# Designing a minibinder against L-lactate oxidase

The target is L-lactate oxidase from Acetoanaerobium, a member of a family of flavin enzymes that oxidize lactate.

Target sequence: MDIKEIRSLAKDRMKGVCNLCSECNGIYCSGQVPGMGGTGSGRAMKRSYEKISQVKLNLKTIHEAKKPETNIMIFNQNLSLPLISAPVTGSEINMGGYLSEADYCKAVVSGSKMAGTFAMIGDSGNPQFYIDGLNAITEENGCGIAIIKPRENNKIIENIKKAEIADALAVGVDIDGAGLVTMALLGQPVGPKSKAELKEIISSTDLPVILKGIMTVQEALLAVEIGAKAIVVSNHGGRILDDTFAPIEVLPEIAKAVKEKITIMADGSVRSGRDIFKYIAAGADVVLCARPIIWGAIGGGSEGVASYINHLKNELIQAMILTGANNIAEINSDMISYNFDI

Starting binder, 94 residues: SSSSSSSDEEVKEFAKAVQEFMKTYKKLDKEYKKTNDPEEKERLRKQYKELYKEYGKLFDDFVDGGYTREQMIKNGVNEDDLDEFLLMYEGLII

Backbone model:
Amino acid sequence: MDIKEIRSLAKDRMKGVCNLCSECNGIYCSGQVPGMGGTGSGRAMKRSYEKISQVKLNLKTIHEAKKPETNIMIFNQNLSLPLISAPVTGSEINMGGYLSEADYCKAVVSGSKMAGTFAMIGDSGNPQFYIDGLNAITEENGCGIAIIKPRENNKIIENIKKAEIADALAVGVDIDGAGLVTMALLGQPVGPKSKAELKEIISSTDLPVILKGIMTVQEALLAVEIGAKAIVVSNHGGRILDDTFAPIEVLPEIAKAVKEKITIMADGSVRSGRDIFKYIAAGADVVLCARPIIWGAIGGGSEGVASYINHLKNELIQAMILTGANNIAEINSDMISYNFDI
Amino acid sequence: SSSSSSSDEEVKEFAKAVQEFMKTYKKLDKEYKKTNDPEEKERLRKQYKELYKEYGKLFDDFVDGGYTREQMIKNGVNEDDLDEFLLMYEGLII
Repeated sequence: MDIKEIRSLAKDRMKGVCNLCSECNGIYCSGQVPGMGGTGSGRAMKRSYEKISQVKLNLKTIHEAKKPETNIMIFNQNLSLPLISAPVTGSEINMGGYLSEADYCKAVVSGSKMAGTFAMIGDSGNPQFYIDGLNAITEENGCGIAIIKPRENNKIIENIKKAEIADALAVGVDIDGAGLVTMALLGQPVGPKSKAELKEIISSTDLPVILKGIMTVQEALLAVEIGAKAIVVSNHGGRILDDTFAPIEVLPEIAKAVKEKITIMADGSVRSGRDIFKYIAAGADVVLCARPIIWGAIGGGSEGVASYINHLKNELIQAMILTGANNIAEINSDMISYNFDI
Repeated sequence: SSSSSSSDEEVKEFAKAVQEFMKTYKKLDKEYKKTNDPEEKERLRKQYKELYKEYGKLFDDFVDGGYTREQMIKNGVNEDDLDEFLLMYEGLII
């Protein structure tokens, strides 16, 4: 499908929840609820966009990287590119309701698989949303990952067992979801997790466990210590705590501390294949992508998701050709510049 | 304040405000689904944006007033509508 058509249909179908701005920088939707913007002033989301935009690619055209390979291995799965669809819920409530939650989950899981990657499904104060996501994973023979809110531990472990029954590839907890007032109001409290609580969660399953919402070296080191298989360097799209640093700002020091000890995932304002390149060069193994995948799903179902992912892949290939990276492992910090003392 | 207690009269009035918000929201949704005219859809999107601002104020009052799900249901708010109302805020979590 054509990306311009997908975006036009998504704008029509999202009922003002998202404006599909030509530059998705978090300014138009800032502080809007319900909506796609950052919480509070929106400064955390705006900062994530600003900081990733300030990273520059070091153009290089005299090299032998003529046909770059974008595939990687994550959890013993071959992915066609270093991108996984991010966990998102609330299609009927917060994306305009064009798709039911079940149909949204099917579009994202199936469409990600069609593009040669997989998707994460999310958890919510409506427990049915998690079930709808797991059903989509089951329909794709386990091609997906389940991300669970930081509920009471017994509830997390219960949801892990449901993910095991669905043959999910991995599970995770988005530990930065600890302050969600709406979960408490719906009788499903969330809160911060102690080291001991996370150890219990990790030991409850043979599946790889992902800790999503890591923004410090200290918490990344803790994730390694307790046996997590991956972290996501993330501030939750700037939607849970305003005035945080951007993921791209903290990623280099986190990667320096835990590279090759744990899988490093990152998110925050991934809008193009150049953004994928920047995160990989800064030390991530793979990125999570949310808004372009939502636009794909709402604008074109599973085909729309696959088309958008392939669009991002083609942009990544161009960035690799124009920086001299022949494969993902060759992408490194010398290929980008953060500081522009000119 | 999250610990504030509200009088029975304040609870009834707030429940009515939640009911009217959800009624208006669903009516707008029906209007949006009926039209294929791009100019009418753009007009309705502007109305959604105003309604979202109203939601933000109403949700803040819900929390500051210390209201509960039980109070709203006892005062006639439809349970499914209330859960949808509360989830609108959480849907910011991506």

The site spans several helices and loops. At the start, the binder's first two helices meet target D12, K15 and the stretch from Y28 to P34. Its fourth helix lies against target I93, T182, L185 and L186, and its tail reaches target H236 and R239.

All structures and changes in binding described here are computed, not measured.

## E90Q

What does E90Q do to affinity? The prediction shows no discernible effect. In the fourth helix, glutamate rests against target S124 and T182 and hydrogen-bonds to the G125 backbone. Glutamine gives these up and only grazes target N94, L180 and R239. The contacts do not explain why this costs so little. The starting design remains the running best.

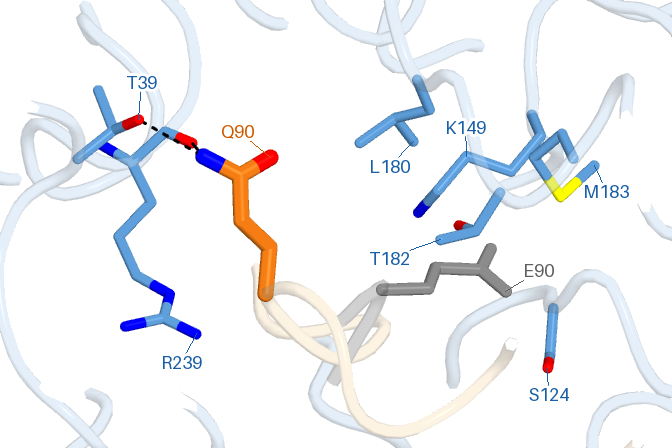
E90Q near target S124, T182 and R239, with the old side chain gray, the new one orange and target residues blue. Here and below, any dashes link polar atoms that lie close in one sampled model; the discussion ignores those that don't recur across predictions.

## I94N

Does the I94N mutant bind more or less avidly than the running best? About equally, in the model. The binder's terminal isoleucine bonds to target H236 through its backbone, whereas asparagine hydrogen-bonds to target T89 and its backbone. This looks like an even trade, and it is not kept.

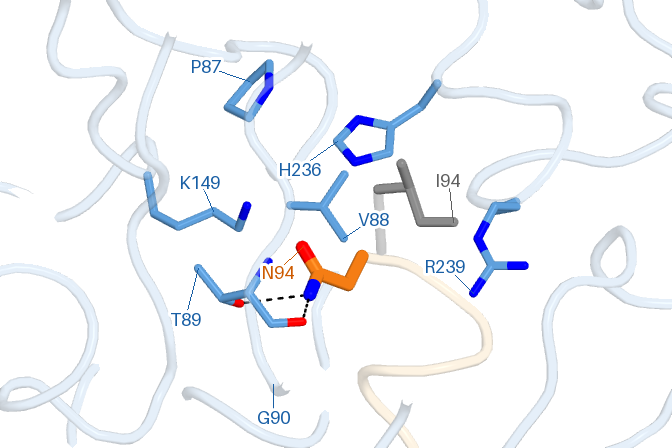
I94N beside target T89, K149 and H236.

## K49R

If the binder carried K49R, would binding get stronger? No, it is expected to stay about the same. In the second helix, either side chain lies against target Y28, but lysine hydrogen-bonds to target Q32 and arginine to Y28 itself. One long cation seems to stand in for the other, and lysine stays.

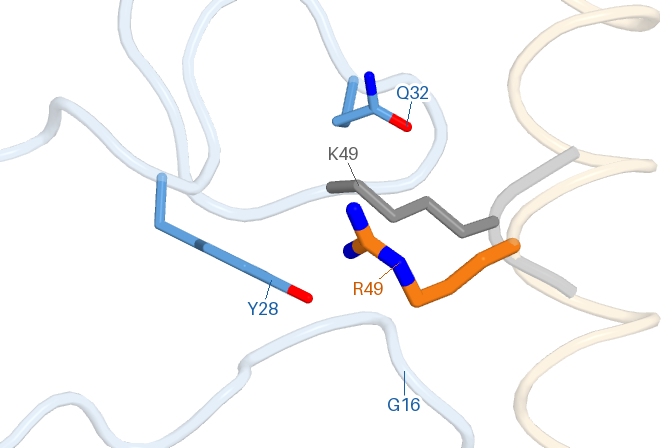
K49R with target G16, Y28 and Q32.

## R45N

Would the R45N mutant outcompete the running best? Plausibly not; they are modelled as evenly matched. This second-helix residue still touches target K15, but its salt bridge to target D12 disappears, as does the one from binder K41. Those charge pairs apparently add little, perhaps because water competes for them. The substitution is dropped.

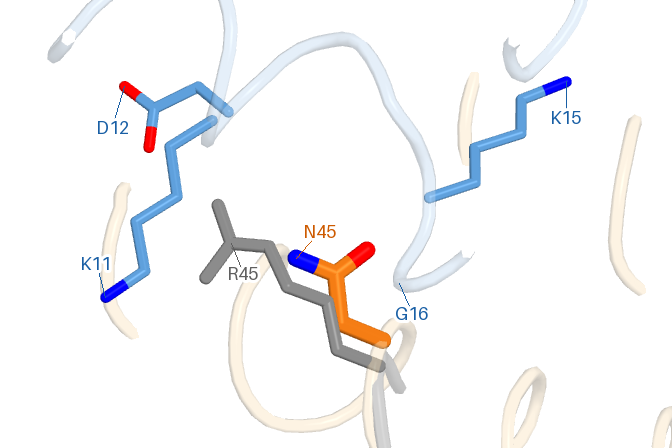
R45N near target D12 and K15.

## I94F

How does I94F affect affinity? Computed affinity is essentially unchanged. Phenylalanine keeps the backbone bond to target H236 and adds contact with V88, H236, R239, A290 and R291. Covering more surface brings no evident gain here, so isoleucine stays.

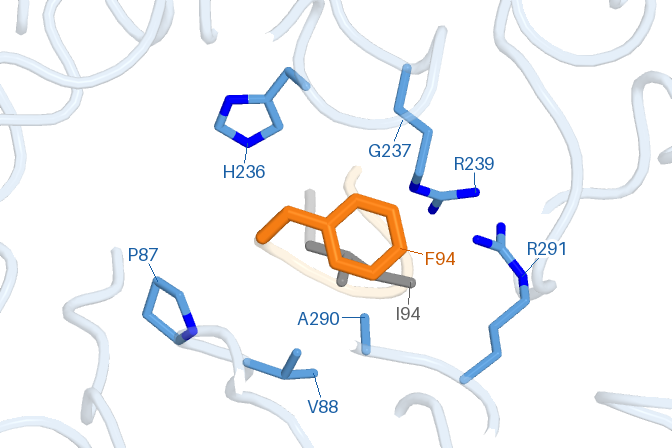
I94F among target V88, H236, R239 and R291.

## L87V

Is L87V the more or the less avid binder? It is predicted to bind less avidly. From the fourth helix, leucine touches target I93, G125, N126 and L186, and its backbone bonds to target N94. Valine retains target I93 and picks up F129 but loses the rest. It is probably too short to span this patch, and its branched side chain suits helices less well. Leucine is retained.

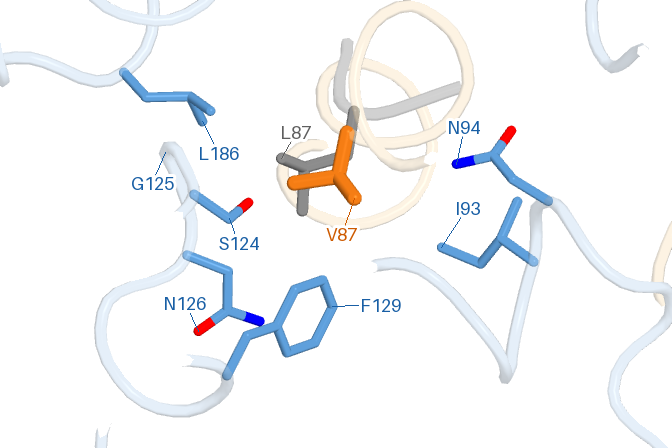
L87V with target I93, N126, F129 and L186.

## L92P

Would L92P strengthen binding? Yes, the model says it would. In the tail, leucine leans on target R239 and bonds to it through the backbone. Proline instead nestles against target M36, N94 and M95, while binder I93 gains a backbone bond to target T89. Proline restricts backbone motion, so it may hold the tail in a useful shape. This mutant becomes the running best.

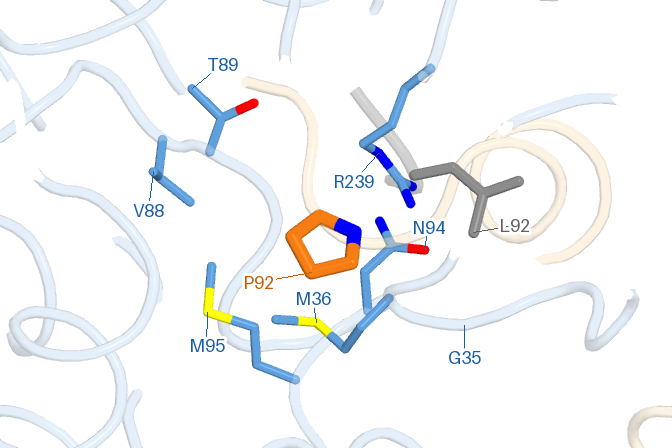
L92P near target M36, N94, M95 and R239, with the old binder laid onto the new pose.

## K41N/D83F/M88S/I94L

Would K41N/D83F/M88S/I94L outcompete the running best? No, it is predicted to lose. N41 replaces a salt bridge to target D12 with a hydrogen bond, and F83 adds target N126 to its contact with L186. S88 keeps target P34 but no longer reaches target I93. L94 touches target R239 and gives up the H236 backbone bond. Lost hydrophobic contact at binder position 88 may matter, but no substitution can be singled out. None is kept.

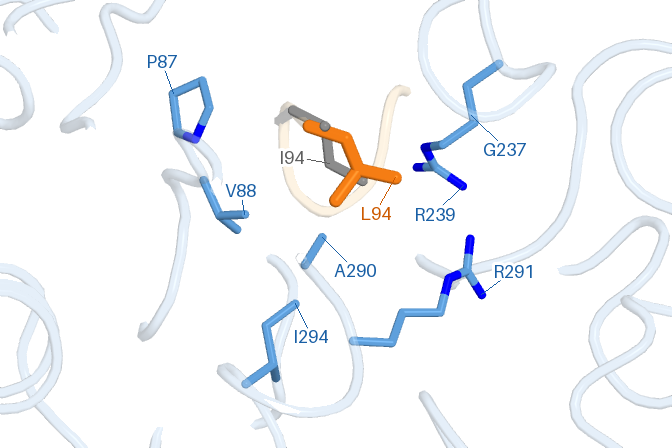
I94L near target V88, R239 and R291.

## Y48W/L87K/G91M/I93T

What is the effect of Y48W/L87K/G91M/I93T? Predicted affinity falls sharply. W48 touches target K15 as tyrosine did, but the pose shifts, and K87, M91 and T93 find no stable partners. Gone are leucine's contacts with target I93, F129 and L186, glycine's light touch around target G35, and isoleucine's bond to target T89. A charge on the hydrophobic patch and bulk at the tail's glycine are both plausible causes. All four are discarded.

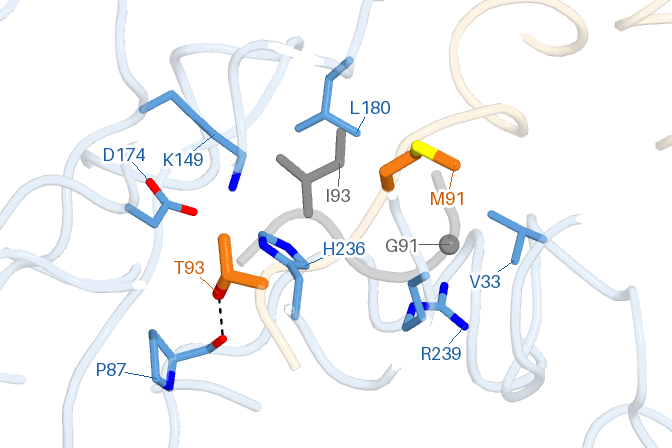
I93T and G91M near target V33, H236 and R239, with the old binder laid onto the new pose.

## I94N with P92 in place

With proline at binder position 92, does I94N bind more or less avidly? More avidly, by prediction. Isoleucine offers only a backbone bond to target H236. Asparagine keeps it, hydrogen-bonds to target T89 and K149, and also bonds to K149 through its backbone. The same substitution was neutral earlier, so proline probably places the tail where an amide can use these polar partners together. This is the new running best.

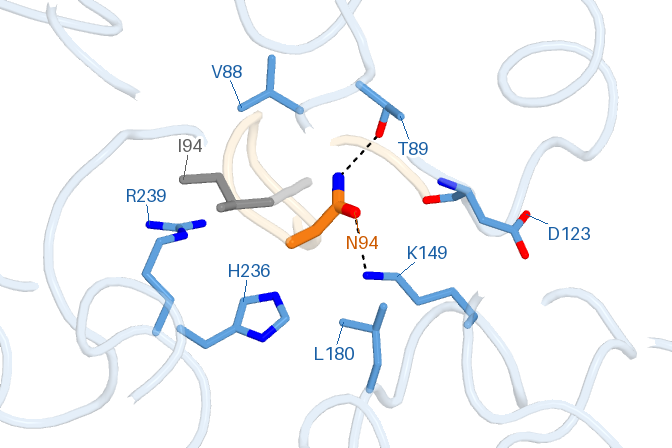
I94N with target T89, K149 and H236.

## R45D/M88F/E90M/N94S

If the binder carried R45D/M88F/E90M/N94S, would it hold tighter? No, binding is expected to weaken. D45 still touches target K15 but brings a negative charge near target D12, and binder K41 loses its salt bridge there. F88 preserves methionine's contacts and adds a backbone bond to target N94. M90 trades hydrogen bonds to target S124, G125, T182 and R239 for packing. S94 loses target T89, though it keeps K149 and H236 and gains P87 and K212. The blame cannot be divided, and the set is dropped.

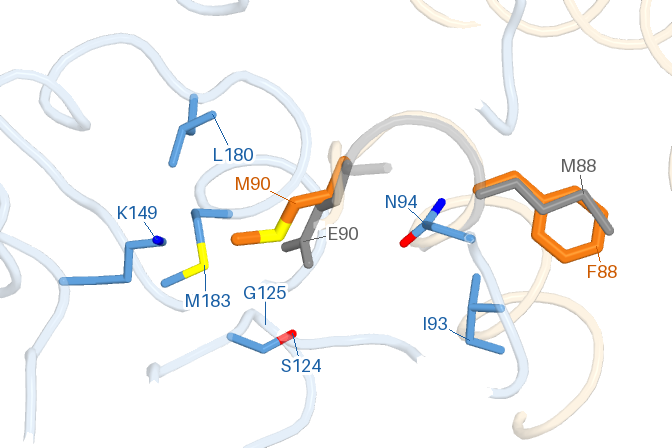
E90M and M88F with target I93, N94, S124 and K149.

## Y48F/K49R/Y55S/Y89Q

Would Y48F/K49R/Y55S/Y89Q outcompete the running best? Yes, in the model it plausibly would. F48 keeps contact with target K15. Where lysine bonded only to target Q32, R49 also bonds to Y28 and touches G16. S55 exchanges a ring lying on target V33 and P34 for a hydrogen bond to the V33 backbone, and binder Y52 gains a backbone bond there too. Q89 keeps target V33 and T182 but loses V181.

Smaller side chains may let the second helix settle against this loop. K49R alone was neutral earlier, so the credit stays with the group, which becomes the running best.

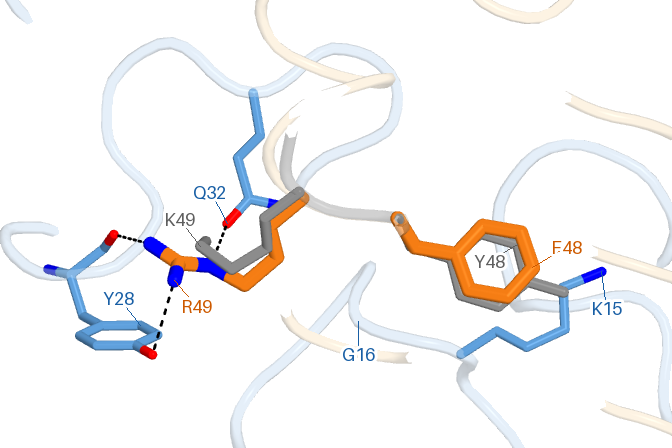
K49R and Y48F with target K15, G16, Y28 and Q32.

## Y32W/Y52L/E90P/I93Y

What does Y32W/Y52L/E90P/I93Y do to affinity? It causes a large predicted drop. In the first helix, W32 loses tyrosine's hydrogen bonds to target D12. L52 keeps only target V33 and P34, losing the bonds to this loop's backbone. P90 abandons target S124 and G125 for V33 and may distort the fourth helix. Y93 bonds to target N94 and still touches R239, but leaves A290, R291 and I294. Any of these could contribute, and none is kept.

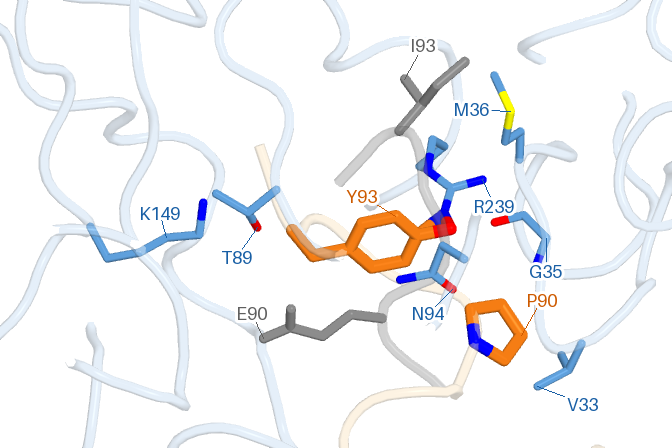
I93Y and E90P near target V33, N94 and R239, with the old binder laid onto the new pose.

## Y52R

Does Y52R bind more or less avidly? The two are predicted to be about equal. Tyrosine bonds to the backbone at target K15 and V33 and covers G16, V17 and Q32 to P34. Arginine keeps only V17, but hydrogen-bonds to target N94 and the backbone of target I93. These new bonds may offset the losses. Tyrosine stays.

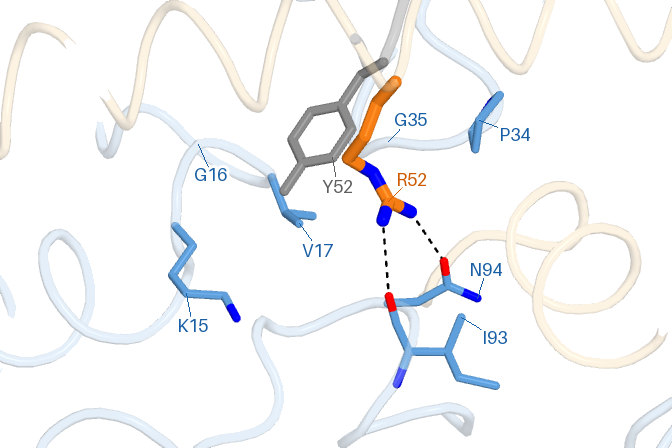
Y52R with target K15, V17, I93 and N94.

## What this target wants

The best design carries Y48F/K49R/Y55S/Y89Q/L92P/I94N and is predicted to bind far better than the start, with a confidently modelled interface.

Final binder: SSSSSSSDEEVKEFAKAVQEFMKTYKKLDKEYKKTNDPEEKERLRKQFRELYKESGKLFDDFVDGGYTREQMIKNGVNEDDLDEFLLMQEGPIN

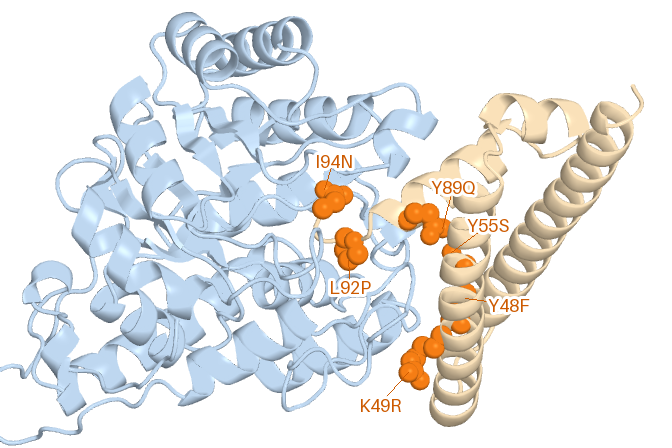
The final complex, with the target pale blue, the binder pale orange and side chains that differ from the start as orange spheres.

The predictions favor leucine at binder position 87, spanning target I93 and L186, with binder F59, F62, L86 and M88 supplying hydrophobic contact nearby. In the tail they favor proline at 92, together with asparagine at 94 to meet target T89, K149 and H236. Binder F48, R49, S55 and Q89 are favored as a set, pairing packing with hydrogen bonds around target K15, Y28 and V33. Individual changes at binder positions 45, 52 and 90 were tolerated.

The predictions argue against shortening binder L87, and offer no reward for aromatic bulk at 94. Less certainly, since these changes came in groups, they discourage a charge at 87, proline at 90, and replacing the binder's G91 or I93.